# Two Helices on Ribosomal Protein uL10: A Residue-by-Residue Walk

The target is uL10, a protein of the large ribosomal subunit in bacteria, shown here as a sequence that may be only one domain of it.

Target sequence: MALSKEKKKEMLAKVRTALKGAPSVVFVNFHGLTVAEVTQLRRGLRAAGLGYMVAKKTLAKRALDEVGFTGTLPEFPQEFAFAYPTSEQAIADALAPVRTVYAFQKEHKEHLDIVGGVFEGQYRDKASMLSFATIPSREVLYAQFVNLINSPIQRLAVALDQIAQSKSA

The binder is a minibinder of 84 residues, two long helices joined by a short loop.

Starting binder: GREAIRRRIEELRRELQEIEREMKRIMPHLERQLEFARMNKRYHRRAGKRIAREIREIKELMEAVRANLAIVQELIRILEELLR

Predicted structure:
């Protein structure tokens, strides 16, 4: 559906605002999603502190050019979506947008694909964004570490040292 | 007897070696997180205090992982000595 000149200007401003100051943005190709499924996706992203916006390629390209990211714009379809941070938590963790969208991609593989993004002011291709998506958060890494040290490693060290000293004496 | 003790030492060594491998896997991810947090701080001043806190927390976790990895490695050396 074609937008009036005034509606296109409003949409461009919305896209520009979403992109400006974002530590990362995820470009998403979607197809075959119902209105209900898109609503679910938007709700899930909002709960994670992310916004979701659909734009035509030409309008999105203008907004991206105005923000001035470096690198090569990835190839994307005539219509695509982008996920962007809206909460302070999502802004503070530049990997949160791609990690969250990747979780949705795994649940909706036939309907949703990461096609690239922006990370740290640079355009990134699909392969780069997917590699970033597999990096666990600090909270996850902390939990993994705590699980490892909850074994009685230090009690074992004392006990084994005592056994070794007994054998050596 | 002595064979039962030896089997238990070998089982513990294997468990500690698995823990060592898992701790070693955590470090590259933390290093990458630190790199990204430092770059994020340069580009996004509005969240600067939160990003600085994140950098501190990543560094603190890295130090804890290194210290505990050294303990696990020492325990493995002790067990290997006991098996000789």
């Amino acid at each position: 559906m074609a937008l009036s000149k005034e509606k296109k200007k409003e949409m461009l401003a919305k896209v520009r605002t979403a992109l400006k100051g974002a530590p990362s943005v995820v470009f998403v190709n979607f197809h075959g999603l119902t209105v209900a499924e898109v609503t679910q996706l938007r709700r899930g992203l909002r709960a994670a502190g992310l916004g979701y916006m659909v734009a035509k390629k030409t309008l999105a390209k203008r907004a991206l050019d105005e923000v001035g990211f470096t690198g090569t714009l990835p190839e994307f379809p005539q219509e695509f979506a982008f996920a962007y941070p809206t909460s302070e938590q999502a802004i503070a963790d530049a990997l949160a947008p791609v990690r969250t969208v990747y979780a949705f991609q795994k649940e909706h593989k036939e309907h949703l694909d990461i096609v690239g993004g922006v990370f740290e002011g640079q355009y990134r291709d699909k392969a780069s964004m997917l590699s970033f998506a597999t990096i666990p958060s600090r909270e996850v890494l902390y939990a993994q570490f705590v699980n490892l040290i909850n074994s009685p490693i230090q009690r074992l060290a004392v006990a084994l040292d005592q056994i070794a000293q007994s054998k050596s004496a | 007897g002595r064979e039962a003790i030896r089997r238990r030492i070998e089982e513990l060594r294997r468990e500690l070696q698995e823990i060592e491998r898992e701790m070693k896997r955590i470090m590259p991810h933390l290093e990458r997180q630190l790199e990204f947090a430092r770059m994020n701080k340069r580009y996004h001043r509005r969240a600067g205090k939160r990003i600085a806190r994140e950098i501190r927390e990543i560094k603190e976790l890295m130090e804890a992982v290194r210290a505990n990895l050294a303990i696990v490695q020492e325990l493995i050396r002790i067990l290997e000595e006991l098996l000789r």

The site is mostly helical. The target offers a greasy strip that includes Leu141, Phe145, Leu148 and Leu156, with charged residues such as Glu88, Glu120, Arg138 and Arg155 around it. Binder helix 1 runs along much of this strip, the loop reaches the target's Gly21 to Pro23, and helix 2 returns past Arg138 and Phe145. In the starting model, the binder's Glu54 and Glu57 both form salt bridges with target Arg138.

Each mutant below is built on the incumbent, the best design so far, and replaces it only if it ranks better. The structures are models, and every effect on binding is a computed estimate that no experiment has tested.

## The greasy core of both helices

The first mutant carries Val65Leu. Val65 sits on helix 2, where it lies against target Phe145. The binder bearing Val65Leu is predicted to stick to the target worse than the incumbent, which therefore stays. The model gives no reliable placement for the mutant, so its new contacts cannot be read. One possible reason is size: leucine is bulkier than valine, and the space beside Phe145 may not have room for it.

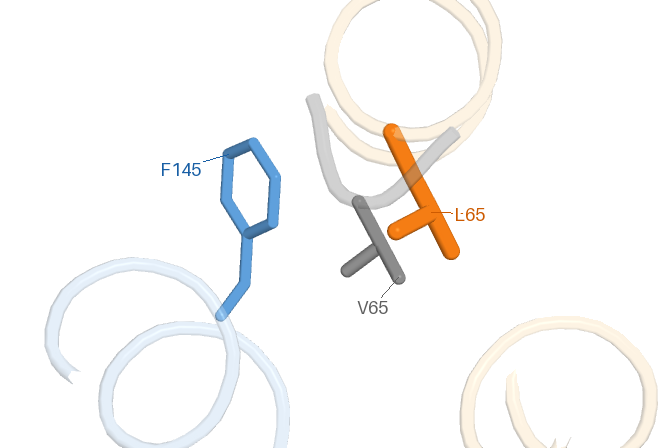
Close-up of Val65Leu beside target Phe145, with the old side chain in gray, the new one in orange and the target in blue. In every panel, a dashed line is a polar contact in that particular model; only those that persist from model to model count as bonds in the text.

The next mutant combines Leu30Pro and Arg32Lys, both on helix 1. Leu30 rests against target Leu141, and Arg32 lies over Ile135. What the pair does to predicted binding is weaken it, by a large margin, and the incumbent stays. Again the pose is too uncertain to show where the new side chains go. Arg32Lys keeps the positive charge, whereas proline tends to interrupt a helix, so Leu30Pro is the likelier culprit, though the pair does not separate them.

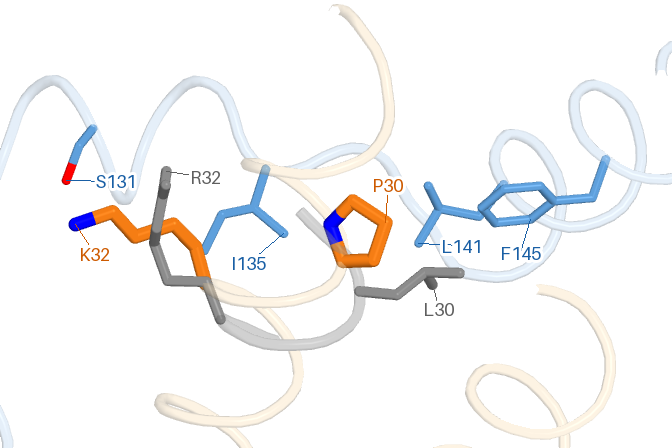
Close-up of Leu30Pro and Arg32Lys near target residues Ser131, Ile135, Leu141 and Phe145.

Position 30 changes again in a mutant with Leu30Gly and Leu82Phe. Leu30 still covers Leu141, while Leu82, near the end of helix 2, only grazes Ile163 and Lys167. This double variant is predicted to lose a great deal of affinity, so the incumbent is unchanged. No trustworthy pose comes with it. Glycine has no side chain to cover Leu141 and makes a helix more flexible, which may account for much of the loss, but Leu82Phe cannot be cleared.

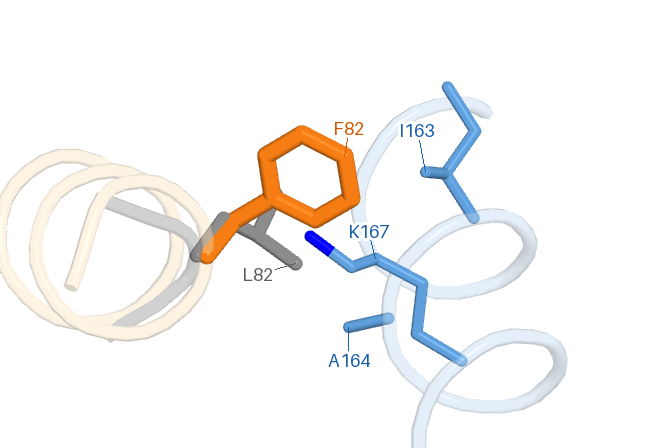
Close-up of Leu82Phe, laid onto the earlier design's pose, near target residues Ile163, Ala164 and Lys167.

Two more helix 1 positions change together in Leu12Ala and Phe36Asn. Leu12 sits against target Leu156; Phe36 fills a space among Leu95, Phe119 and Phe132. With both mutations on the binder, predicted affinity is far lower than the incumbent's, and the incumbent stays. The model does not settle on a pose here either. Both mutations remove greasy surface, and asparagine also puts a polar group among greasy neighbors, so either or both could be to blame.

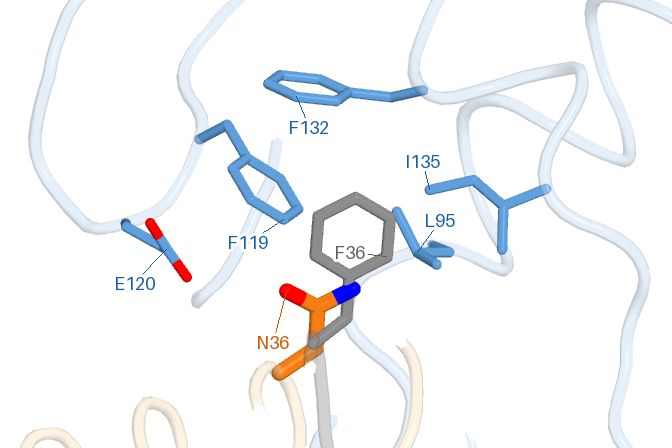
Close-up of Phe36Asn near target residues Leu95, Phe119, Glu120, Phe132 and Ile135.

## The loop and the end of helix 1

His44Tyr falls in the loop. His44 nestles against target Gly21, Ala22 and Pro23, and its side chain hydrogen-bonds to the backbone of Gly21. The binder bearing His44Tyr is predicted to stick about as well as the incumbent, which is kept. Tyr44 touches the same three residues, but the hydrogen bond is gone. Tyrosine's larger aromatic ring may make up for that loss.

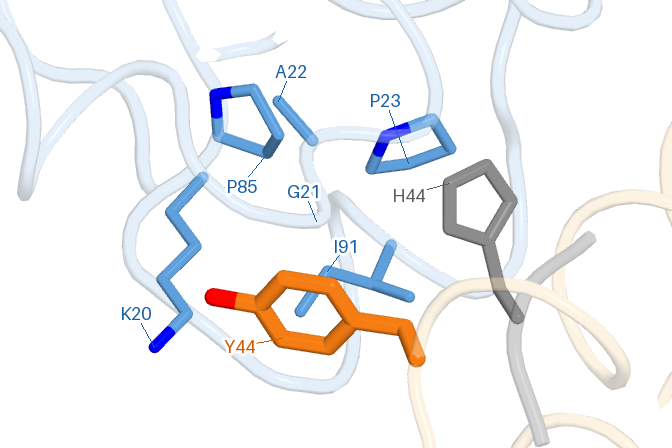
Close-up of His44Tyr near target residues Lys20, Gly21, Ala22, Pro23, Pro85 and Ile91.

One residue earlier, at the end of helix 1, comes Tyr43Arg. Tyr43 has only a glancing contact with target Glu120. What this mutation does to predicted binding is strengthen it, so the mutant becomes the incumbent and Arg43 is carried forward. Arg43 now lies firmly against Glu120, and the attraction between opposite charges probably helps. Far along the helix, Arg8 also gains contact with Gln162, and Glu15 with Arg155.

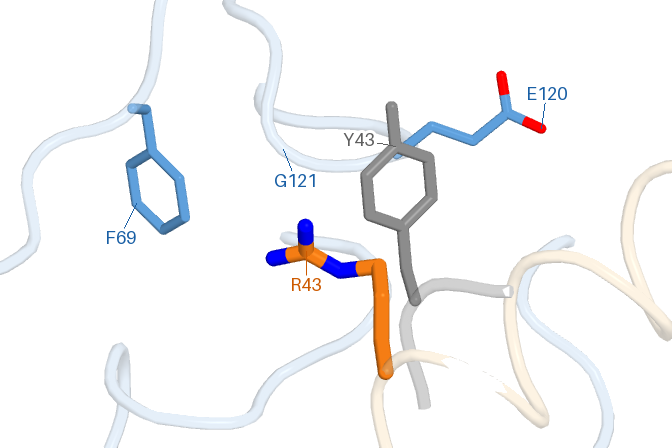
Close-up of Tyr43Arg near target residues Phe69, Glu120 and Gly121.

## Along helix 1, from its start to its middle

The next mutant pairs Ile5Arg, near the start of helix 1, with Phe36Ile. Ile5 touches target Ile163 and Ser166; Phe36 now touches Leu95 and Phe119. The double variant is predicted to gain affinity, and both mutations join the incumbent. Arg5 keeps only the Ile163 contact, while Ile36 keeps both of its predecessor's. These contacts do not explain the gain, and the pair does not show which mutation brings it. At least isoleucine keeps position 36 greasy.

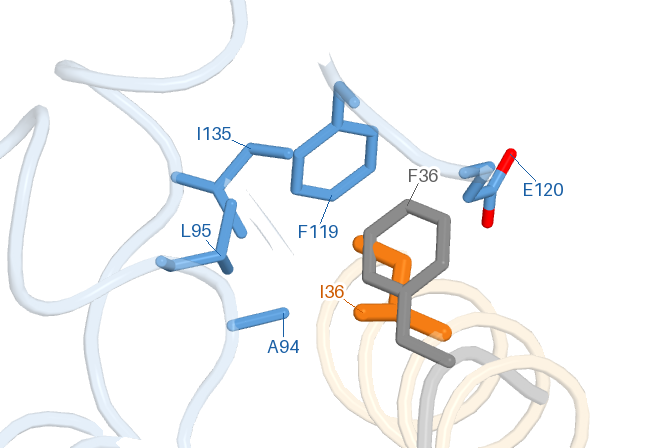
Close-up of Phe36Ile near target residues Ala94, Leu95, Phe119, Glu120 and Ile135.

Next come His29Tyr and Gln33Leu, one turn apart. His29 rests on target Pro136 and Leu141. Gln33 lies against Ile135, and its side chain hydrogen-bonds to the backbone of Pro136. With both mutations on the binder, predicted affinity rises above the incumbent's, and both are carried forward. Tyr29 holds the same two residues. Leu33 gives up the hydrogen bond but reaches Ile135, Ser137 and Arg138, and Ala47 in the loop gains Ala92. A greasier side chain beside Ile135 may help, though the credit cannot be divided.

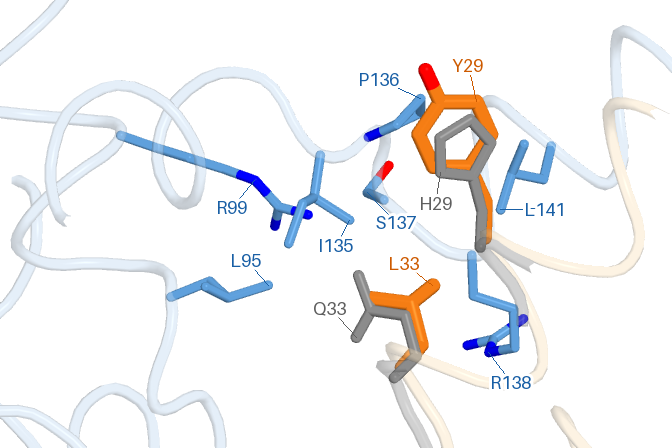
Close-up of His29Tyr and Gln33Leu near target residues Leu95, Arg99, Ile135, Pro136, Ser137, Arg138 and Leu141.

## The leucine and methionine seats

Leu12Ile returns to the early part of helix 1, where Leu12 covers target Leu156. The binder bearing Leu12Ile is predicted to stick about as well as the incumbent, which stays. Ile12 touches Leu156 and also Ala159. The two side chains are equally greasy and similar in size, which fits the small effect.

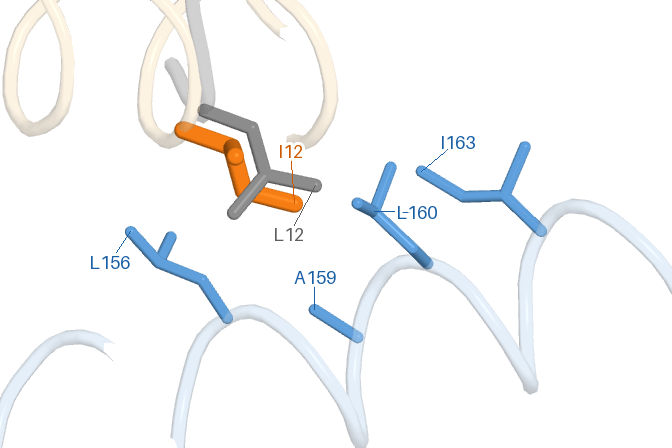
Close-up of Leu12Ile near target residues Leu156, Ala159, Leu160 and Ile163.

The same mutation then appears with Met23Leu. Met23, in the middle of helix 1, lies across target Phe145 and Leu148. What the pair does to predicted binding is leave it much as it is, and the incumbent stays. Leu23 keeps both contacts, Ile12 now meets Ala159 rather than Leu156, and Ala47 picks up Ile91. Here too one greasy side chain replaces another, which probably explains the tie.

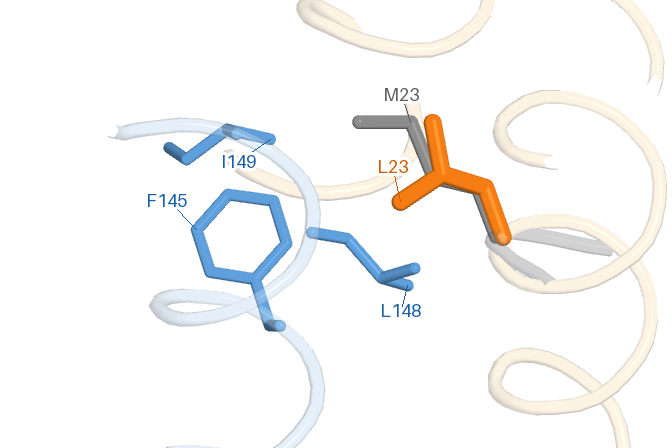
Close-up of Met23Leu near target residues Phe145, Leu148 and Ile149.

## Arginines around the loop

Arg46Lys is a loop mutation. Arg46 lies along target Ile91. The variant is predicted to keep its affinity, roughly matching the incumbent, which is retained. Lys46 merely brushes Glu88, and Ala47 loses Ala92. The positive charge is preserved, and the lost contacts seem to matter little.

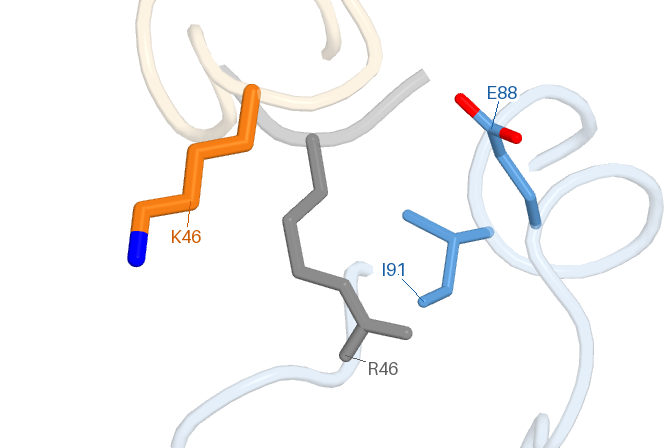
Close-up of Arg46Lys near target residues Glu88 and Ile91.

Arg32Ile and Arg50Ala come together. Arg32, on helix 1, skims target Phe119, Glu120, Phe132 and Ile135; Arg50, at the start of helix 2, lies against Glu88 and Ala92. With both on the binder, predicted affinity is about level with the incumbent's, so neither is adopted. Ile32 settles on Ile135, and Ala50 keeps Glu88 but loses Ala92. Asn40 gains Pro23, and Ala47 trades Ala92 for Ile91. A greasy gain at 32 may offset the smaller side chain at 50, but the pair cannot show it.

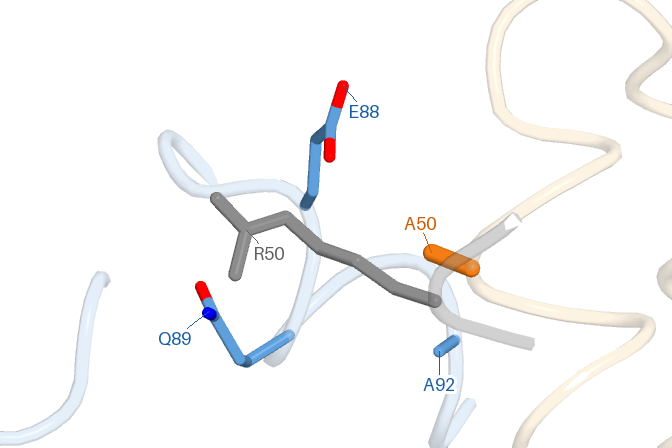
Close-up of Arg50Ala near target residues Glu88, Gln89 and Ala92.

## Glutamates on helix 1

Leu12Ile recurs, now with Glu15Gln. Leu12 covers target Leu156, and Glu15 forms a salt bridge with Arg155. The binder bearing both is predicted to stick about as well as the incumbent, which stays. Gln15 still hydrogen-bonds to Arg155, Ile12 meets Ala159, and Ala47 gains Ile91. Glutamine has no charge but remains polar, and that may be enough here.

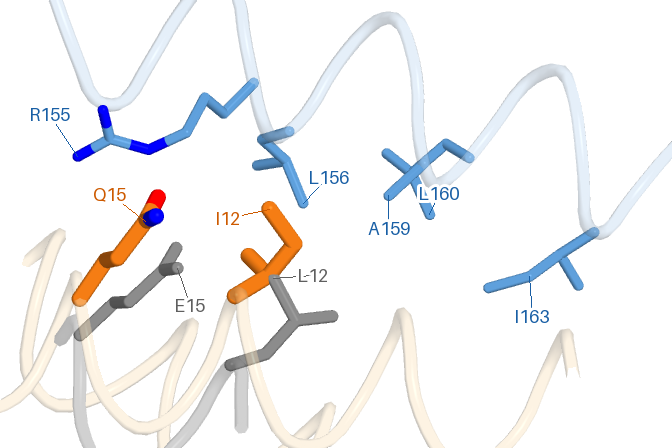
Close-up of Leu12Ile and Glu15Gln near target residues Arg155, Leu156, Ala159, Leu160 and Ile163.

Glu22Lys reverses a charge. Glu22 lies against target Leu148. What the mutation does to predicted binding is leave it nearly as it is, and the incumbent stays. Lys22 touches the same leucine. Since Leu148 is uncharged, the sign of the charge facing it may matter little.

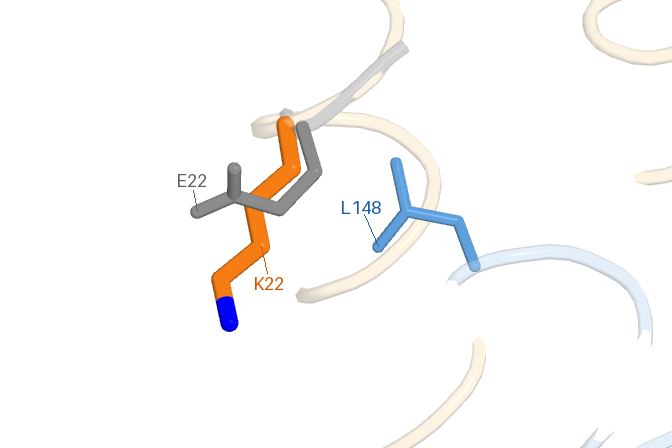
Close-up of Glu22Lys near target Leu148.

## Back to the loop

Arg32Ile appears again, this time with His44Ser. Arg32 has only light contacts, whereas His44 holds target Gly21, Ala22 and Pro23 and hydrogen-bonds to the backbone of Gly21. This double variant is predicted to lose a great deal of affinity, and the incumbent stays. Ser44 has no lasting contact with the target, and Ile32 only skims Ile135. Asn40 loses its hydrogen bond to the backbone of Ile91, and Ala47 loses Ala92. Tyr29 gains Ile135, while Arg43 gains Pro23 and a salt bridge with Glu120. Serine is probably too small to replace the ring. Arg32Ile did no evident harm beside Arg50Ala, so suspicion falls on His44Ser, without proof.

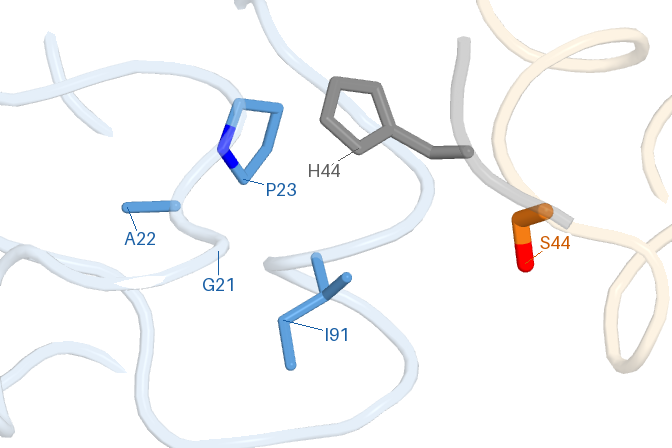
Close-up of His44Ser near target residues Gly21, Ala22, Pro23 and Ile91.

## The early turns of helix 1

Glu15His is joined by Arg46Lys. Glu15 forms its salt bridge with target Arg155, and Arg46 rests on Ile91. With both on the binder, predicted affinity roughly matches the incumbent's, and nothing is carried forward. His15 just grazes Ser151, and Lys46 finds no stable partner. The salt bridge therefore seems to add little to the prediction, perhaps because it is replaceable by water.

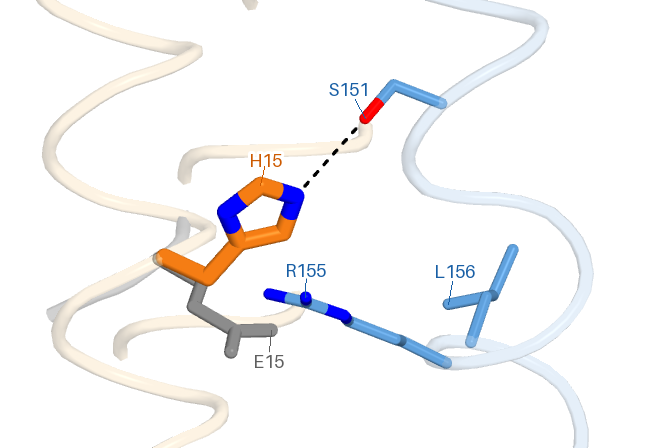
Close-up of Glu15His near target residues Ser151, Arg155 and Leu156.

Leu12Met and Leu16Tyr change neighboring turns. Leu12 covers target Leu156, which Leu16 scarcely reaches. The binder bearing both is predicted to stick about as well as the incumbent, which stays. Met12 meets Ala159 instead. Tyr16 lies against Pro152 and Arg155, and its side chain hydrogen-bonds to the backbone of Pro152, Arg155 and Leu156. Ala47 gains Ile91, but Ile9 loses Ile163. That loss may offset some of the new contacts, though the tie is not fully explained.

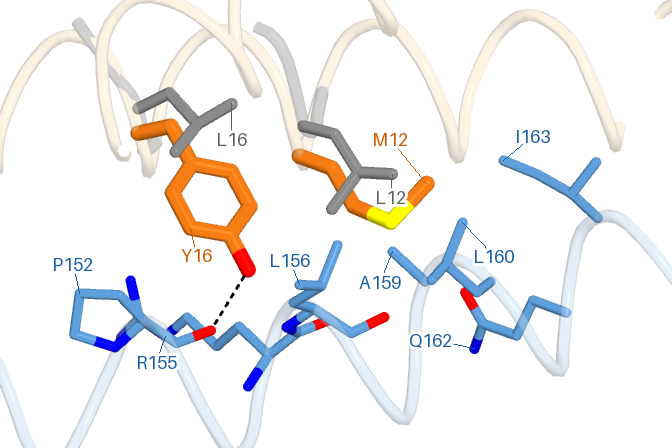
Close-up of Leu12Met and Leu16Tyr near target residues Pro152, Arg155, Leu156, Ala159, Leu160, Gln162 and Ile163.

## Position 33 again

Leu33Tyr changes a residue introduced earlier. Leu33 touches target Ile135, Ser137 and Arg138. What this mutation does to predicted binding is weaken it, so Leu33 stays. Yet Tyr33 makes more contacts: it lies against Leu95, Ile135, Pro136, Ser137 and Leu141, and hydrogen-bonds to Arg99 and to the backbone of Pro136 and Arg138. Meanwhile Ile26 loses Leu141 and Ala47 loses Ala92. The larger side chain may disturb its neighbors, but the contacts alone do not explain the result.

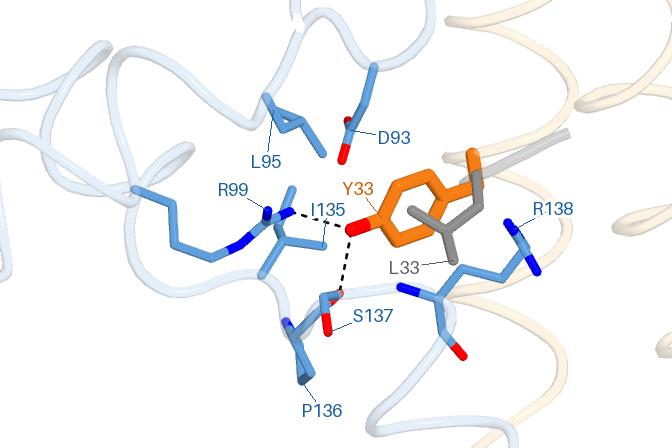
Close-up of Leu33Tyr near target residues Asp93, Leu95, Arg99, Ile135, Pro136, Ser137 and Arg138.

## The best design and what this target wants

The best design is the incumbent that carries Ile5Arg, His29Tyr, Gln33Leu, Phe36Ile and Tyr43Arg. It is predicted to bind far better than the starting binder.

Final binder: GREARRRRIEELRRELQEIEREMKRIMPYLERLLEIARMNKRRHRRAGKRIAREIREIKELMEAVRANLAIVQELIRILEELLR

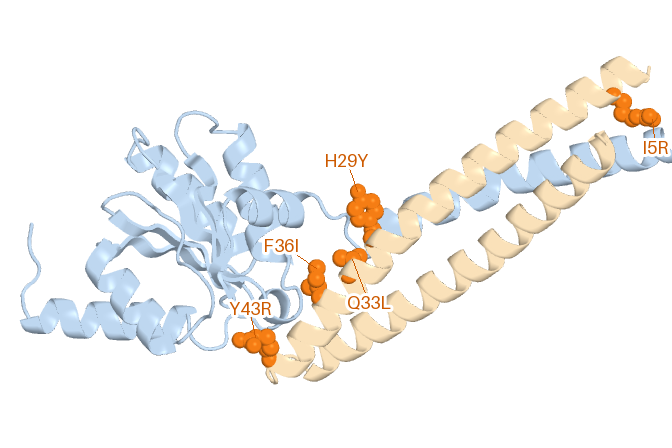
The whole final complex, with the target in pale blue, the binder in pale orange and the side chains that differ from the start as orange spheres.

The predictions favor a greasy face on helix 1. Position 30 wants leucine against target Leu141; proline and glycine both coincide with large losses, though each came with a partner. Position 12 accepts isoleucine and, in a pair, methionine, while alanine appears only in a pair that fares far worse. Position 36 does well with isoleucine, and asparagine there belongs to that same poor pair. At position 33, leucine is favored over tyrosine, a direct comparison; its advantage over glutamine rests on a paired mutant. On helix 2, valine at 65 is favored over the larger leucine.

Around the loop, arginine at 43 suits the acidic Glu120, a gain seen with that mutation alone. Position 44 seems to want a ring, histidine or tyrosine, against Gly21 to Pro23, and serine is best avoided, with the caution that it was tried only in a pair.

Positions 15, 22 and 46 look tolerant, so they are places to adjust other properties. Asn40, which hydrogen-bonds to the backbone of Ile91 and Ala92, and Glu54 and Glu57, which pair with Arg138, were never varied. Their contacts make them sensible to keep, but their importance remains untested.